The surface this nanobody covers on the bacterial iron-sulfur cluster assembly protein CyaY is made mostly of β-strands and the loops that join them. It offers a mixture of nonpolar side chains, polar side chains and accessible backbone.

Target sequence: MEETEFNTLAEATLARIERALDACAADIDYELQAGGVLELEFGDGSKIIINRHAAAREIWVAARSGGFHFRHEDGRWIGTRDGAELFEALGRLASDQAGEAVSFA

Starting nanobody: EVQLVESGGGVVQPGGSLRLSCAASGFISDFNWDYWYRQAAGIERELIASIDSGGGTYYVDSVKGRFTISRDNSENTMYLQMNSLRAEDTGLYYCATYYRSGRYYFQVWGQGTLVTVSS

Every verdict on binding here is a prediction drawn from a modeled interface, so neither the structures nor the outcomes are measured. Residues are numbered sequentially along each chain, not by an antibody scheme. Substitutions are always in the binder, and each design is compared with its parent, the best design up to that point.

The first design makes R100->Y in CDR3, where the arginine only grazes target Q33. It ranks lower than the parent, and the model cannot place it reliably. So faint a contact does not explain the loss, though the site may suit a flexible, charged side chain better than a rigid ring.

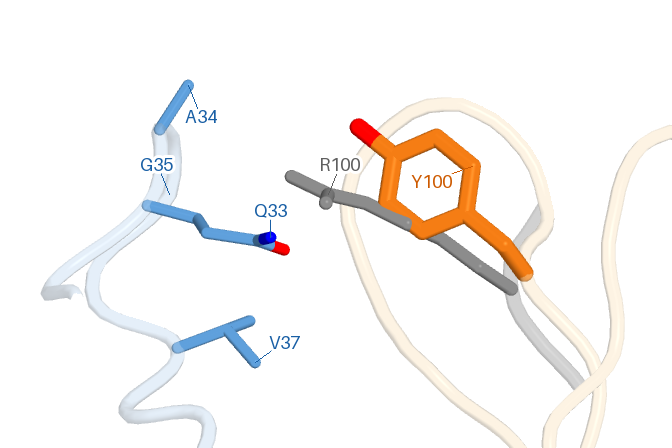
R100->Y beside target Q33, A34, G35 and V37, with the old side chain in gray, the new one in orange and target residues in blue. Only one of the repeated predictions is pictured each time, with dashes for its possible hydrogen bonds; the text counts only contacts that most of the models share.

G56->R adds a side chain at a CDR2 position with no consistent target contact. Computed binding goes up, and this design becomes the parent. R56 hydrogen-bonds to the backbone of target D44 and G45 and lies against G45 and S46, while binder R100 gains a hydrogen bond to target Q33. Arginine's length and hydrogen-bond donors probably let it engage backbone that glycine cannot reach.

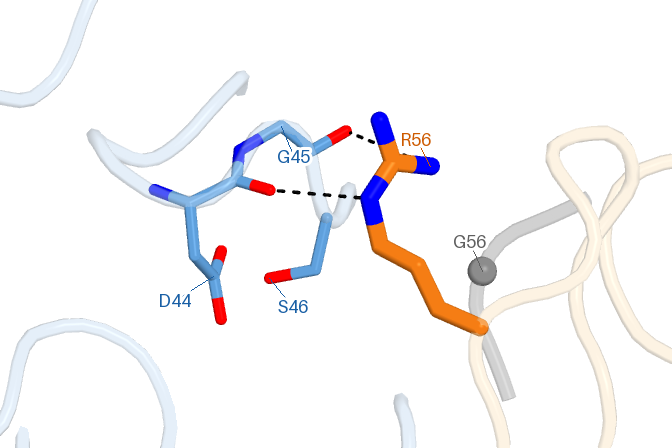
G56->R with target D44, G45 and S46.

In CDR2, Y58->M replaces a ring that rests on target R64 and S65. The substitution is predicted to impair binding and is dropped. No dependable pose emerges, but a flexible methionine may cover this loop less well than a flat ring.

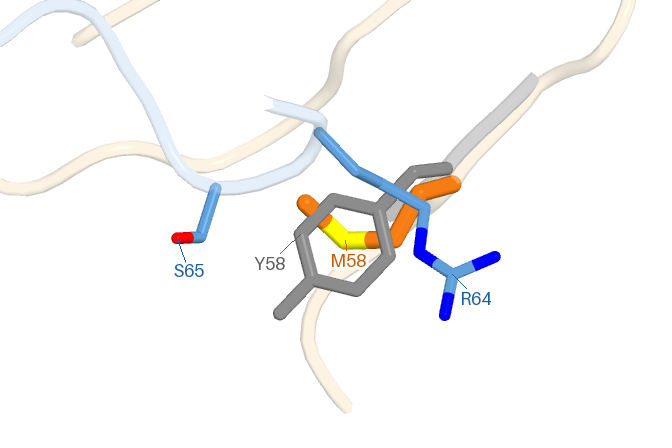
Y58->M with target R64 and S65.

Y35->R changes a CDR1 tyrosine that hydrogen-bonds to the backbone of target A63 and G66 and sits against G66. This design ranks far lower, and its binding mode is uncertain. Arginine can also donate hydrogen bonds, but it probably cannot reproduce the fit of a ring over glycine with a hydroxyl held at its tip.

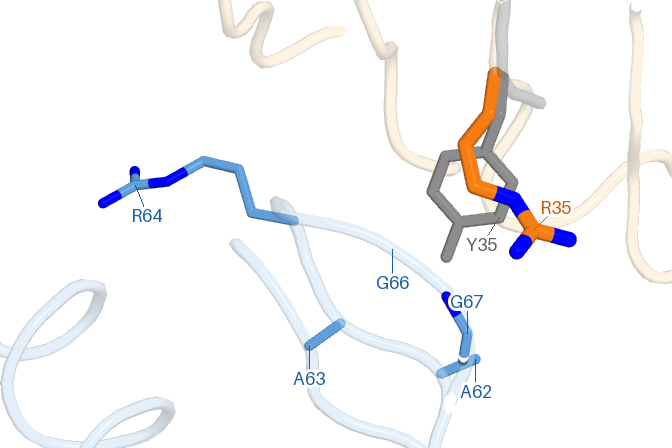
Y35->R laid onto the parent's pose, with target A62 through G67.

Y105->N puts a small amide in CDR3, where the tyrosine covers target V37, I49 and N51. It is expected to reduce affinity sharply. The variant has no trustworthy pose; asparagine is likely too short and polar for this largely nonpolar patch.

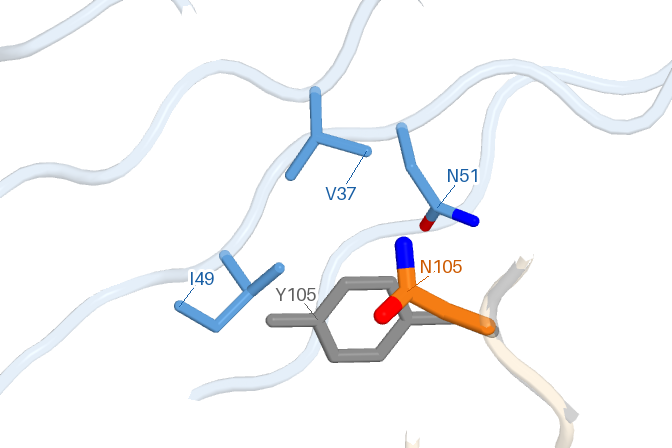
Y105->N laid onto the parent's pose, with target V37, I49 and N51.

N32->Y enlarges a CDR1 residue that leans on target I49. Computed binding is essentially unchanged, and the parent stays. Y32 still meets I49, but the hydrogen bonds from binder W33 to the target K47 backbone and from binder R100 to target Q33 disappear. Those losses may offset any benefit of the larger ring.

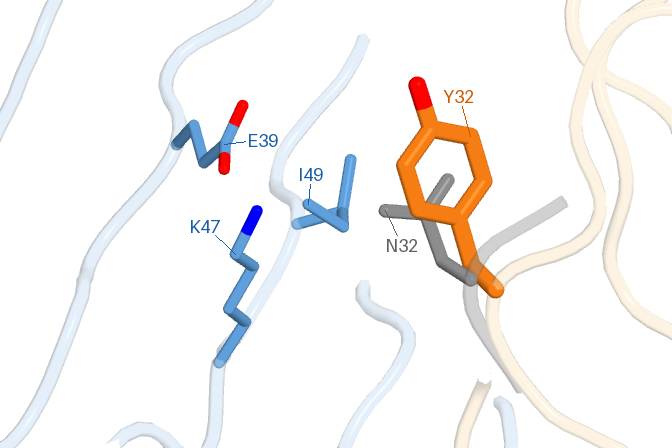
N32->Y with target E39, K47 and I49.

F106->D puts an acid in place of a CDR3 phenylalanine that only brushes target W60. The change is predicted to stabilize the complex greatly and is carried forward. D106 hydrogen-bonds to target H53, binder Y104 settles against the same histidine, and the backbone of binder Y105 bonds to target N51. Trading an underused ring for a hydrogen-bond acceptor seems to seat this whole stretch of CDR3 better.

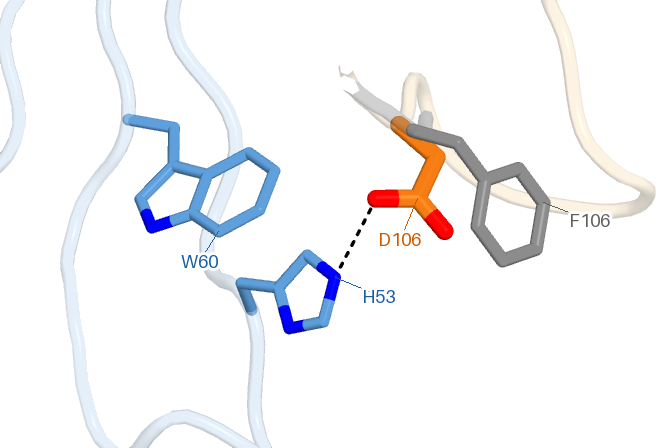
F106->D with target H53 and W60.

Y58->F removes the hydroxyl from the ring lying on target R64 and S65. The design ranks about level with the parent, which keeps its tyrosine. F58 preserves both contacts. Together with the methionine result, this suggests that the ring matters here and the hydroxyl adds little.

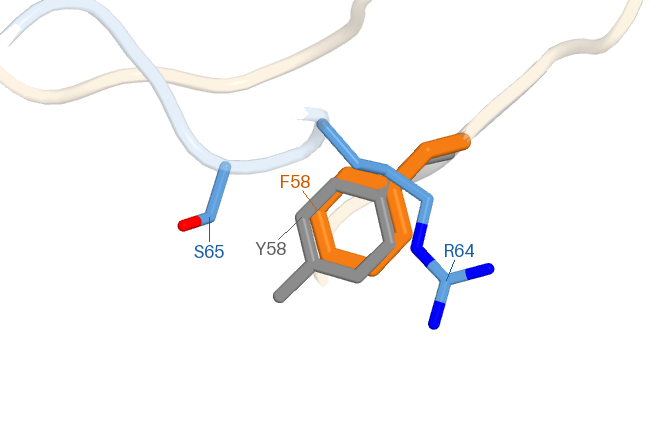
Y58->F with target R64 and S65.

The next design combines D34->M in CDR1 with Y104->G in CDR3. D34 has no lasting target contact, while Y104 lies against target H53. Computed binding goes up markedly, and both substitutions pass into the parent. M34 also stays off the target, and G104 just skims target G35 and V37. Binder R100 gains a hydrogen bond to the target A34 backbone, while binder W33 loses contact with target A62. Glycine may let CDR3 bend closer, or methionine may improve packing within the nanobody, but neither is tested alone.

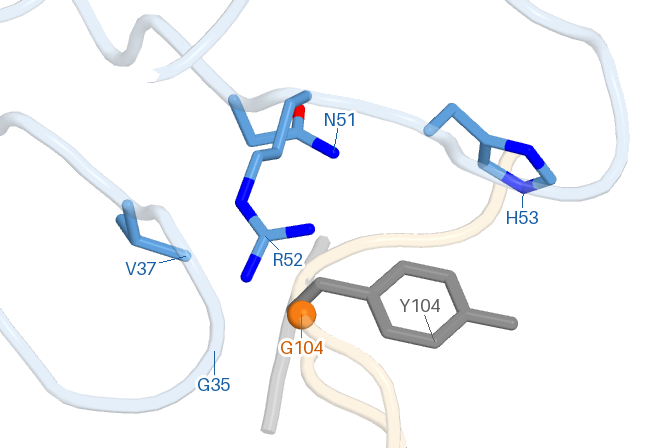
Y104->G with target G35, V37, N51, R52 and H53.

D52->E lengthens a CDR2 acid that makes glancing contact with target S46. It is expected to reduce affinity and is not kept. E52 forms a hydrogen bond to the target K47 backbone, but binder N32 comes away from target I49. The new bond may cost more in nearby packing than it returns.

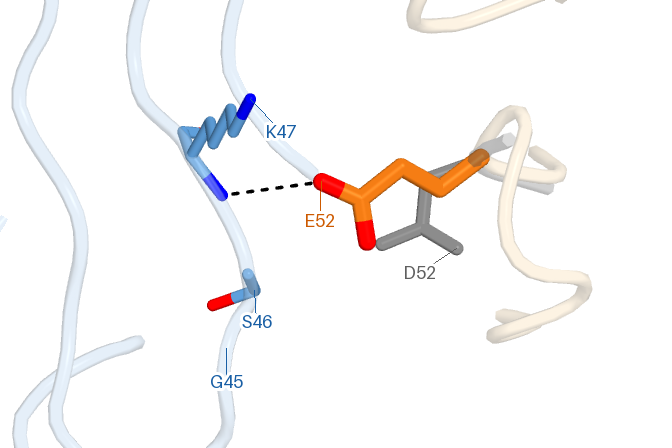
D52->E with target G45, S46 and K47.

Also in CDR2, S50->N alters a serine that hydrogen-bonds to the backbone of target R64. The result ranks far below the parent. N50 keeps that bond, and binder F31 and W33 gain contacts with target K47 and A62, respectively. However, binder N32 leaves target I49, and binder Y35 loses its bond to the target G66 backbone. The larger amide probably crowds a snug site and displaces its neighbors.

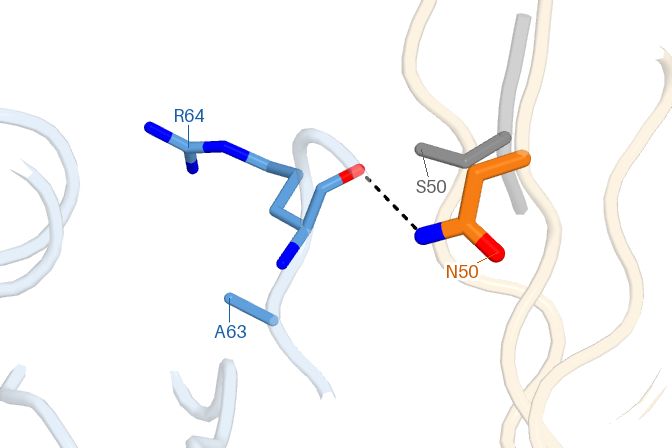
S50->N with target A63 and R64.

Y35->F and Y105->G come together in one design. In the parent, Y35 bonds to the backbone of target A63 and G66, while Y105 covers target V37, I49 and N51 and bonds to N51 through its own backbone. The pair is predicted to destabilize the complex severely. The nanobody shifts, bringing F35 against target H53 and W60 and giving G105 a backbone-to-backbone bond with target K47. Binder Y37, R56 and R100 lose their hydrogen bonds to target G67, D44 and Q33, respectively. Weakening two anchors at once probably leaves too little to hold the original pose.

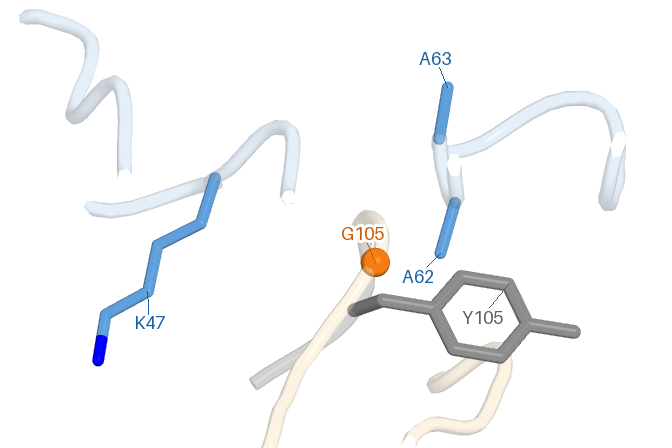
Y105->G with target K47, A62 and A63, the parent laid onto the variant's pose.

Another pair is Y58->R and R103->P. Y58 rests on target R64 and S65, and R103 in CDR3 lightly touches target G35. Computed binding goes down steeply. The binder moves, and neither new residue holds a consistent target contact. A positive charge near target R64 or a proline constraining CDR3 could each be responsible.

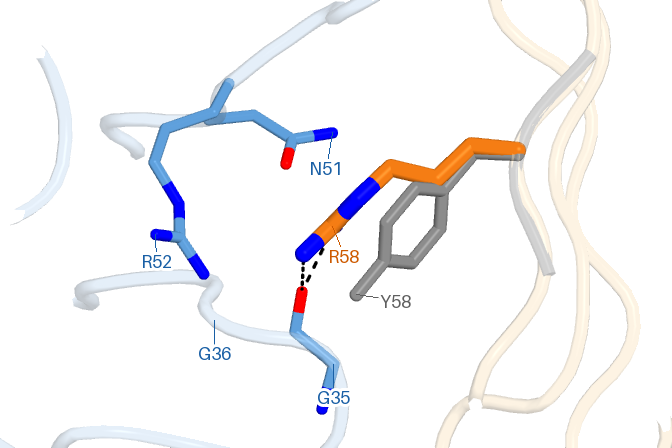
Y58->R with target G35, G36, N51 and R52, the parent laid onto the variant's pose.

R100->H and Q107->K both fall in CDR3. By now R100 hydrogen-bonds to target Q33 and the A34 backbone and lies along V37, while Q107 rests on target W60. This design ranks much lower. K107 still meets W60, but H100 has no regular target contact, and binder Y35 loses its bond to target G66. Histidine's shorter reach is a plausible cause, although the lysine may contribute.

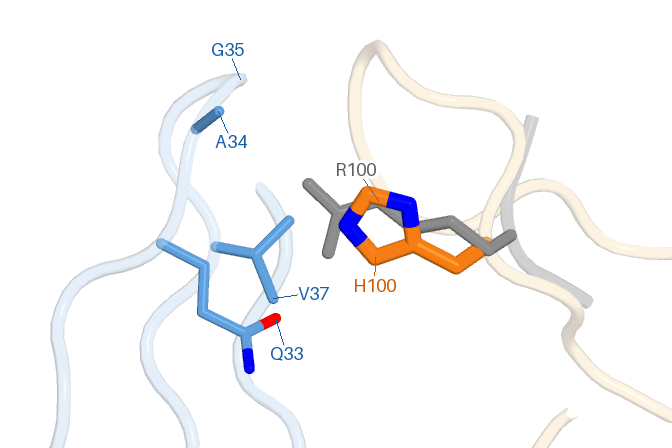
R100->H with target Q33, A34, G35 and V37.

Y35->V places a short, branched side chain where tyrosine covers target G66 and bonds to the A63 and G66 backbone. It is predicted to impair binding heavily, and the model finds no convincing placement. Valine offers neither ring nor hydroxyl, so hydrophobicity alone appears insufficient.

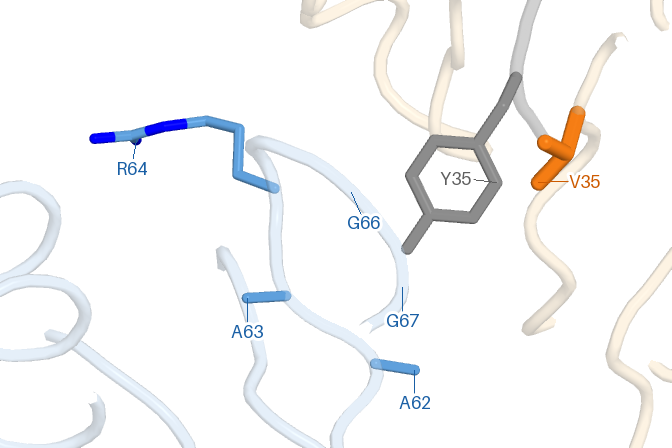
Y35->V with target A62 through G67.

Y58->D with R100->S changes both the ring on target R64 and S65 and the arginine that reaches target Q33, A34 and V37. Together they are expected to reduce affinity greatly. The pose is too uncertain to assign contacts. Both replacements are short and probably leave target surface uncovered, but their effects cannot be separated.

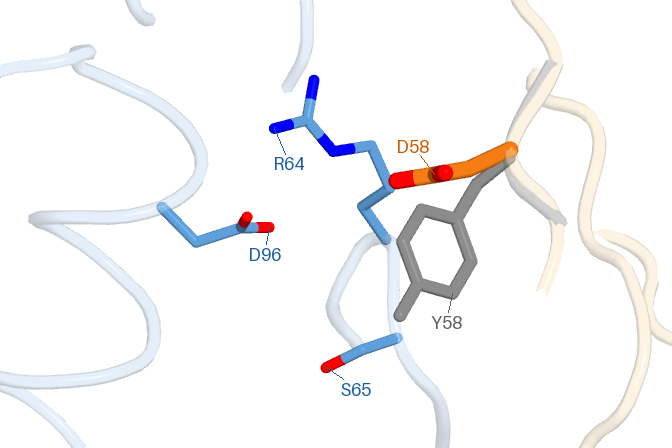
Y58->D laid onto the parent's pose, with target R64, S65 and D96.

Y35->F on its own removes just the hydroxyl from the tyrosine bonded to the backbone of target A63 and G66. Computed binding goes down. F35 still lies on G66, but both hydrogen bonds are gone. The penalty is milder than with valine or arginine, which suggests that ring and hydroxyl each contribute.

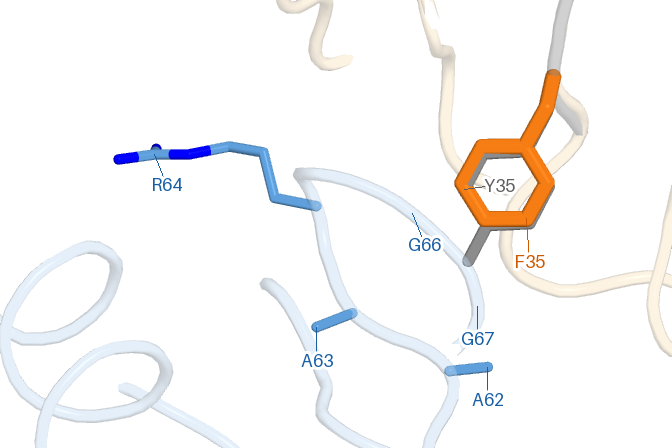
Y35->F with target A62 through G67.

The best design overall carries D34->M, G56->R, Y104->G and F106->D. It ranks far higher than the start, and its interface is modeled with confidence.

Final nanobody: EVQLVESGGGVVQPGGSLRLSCAASGFISDFNWMYWYRQAAGIERELIASIDSGGRTYYVDSVKGRFTISRDNSENTMYLQMNSLRAEDTGLYYCATYYRSGRGYDQVWGQGTLVTVSS

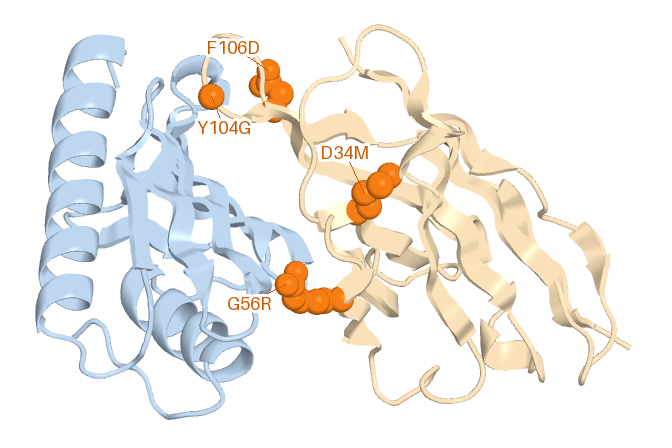
The final complex, with CyaY in pale blue, the nanobody in pale orange and side chains that differ from the start as orange spheres.

The predictions favor a binder that satisfies CyaY's accessible backbone while laying aromatic rings on its surface. Along target A63 to G67, that means tyrosine at binder position 35, a small serine at 50, and tyrosine or phenylalanine at 58. Binder Y105 covers target V37, I49 and N51. Binder W33 and Y98 add further packing, and framework E44 forms a salt bridge with target R81, though these three are untested.

Around those anchors, the predictions favor polar side chains of suitable reach: arginine at 56 for the target D44 backbone, arginine at 100 for target Q33 and A34, and aspartate at 106 for target H53. Binder M34 and G104 are favored as a pair. The changes to avoid are removing the rings at binder positions 35, 58 or 105, dropping the hydroxyl at 35, and lengthening the side chains at 50 or 52, where new contacts come at the expense of existing ones.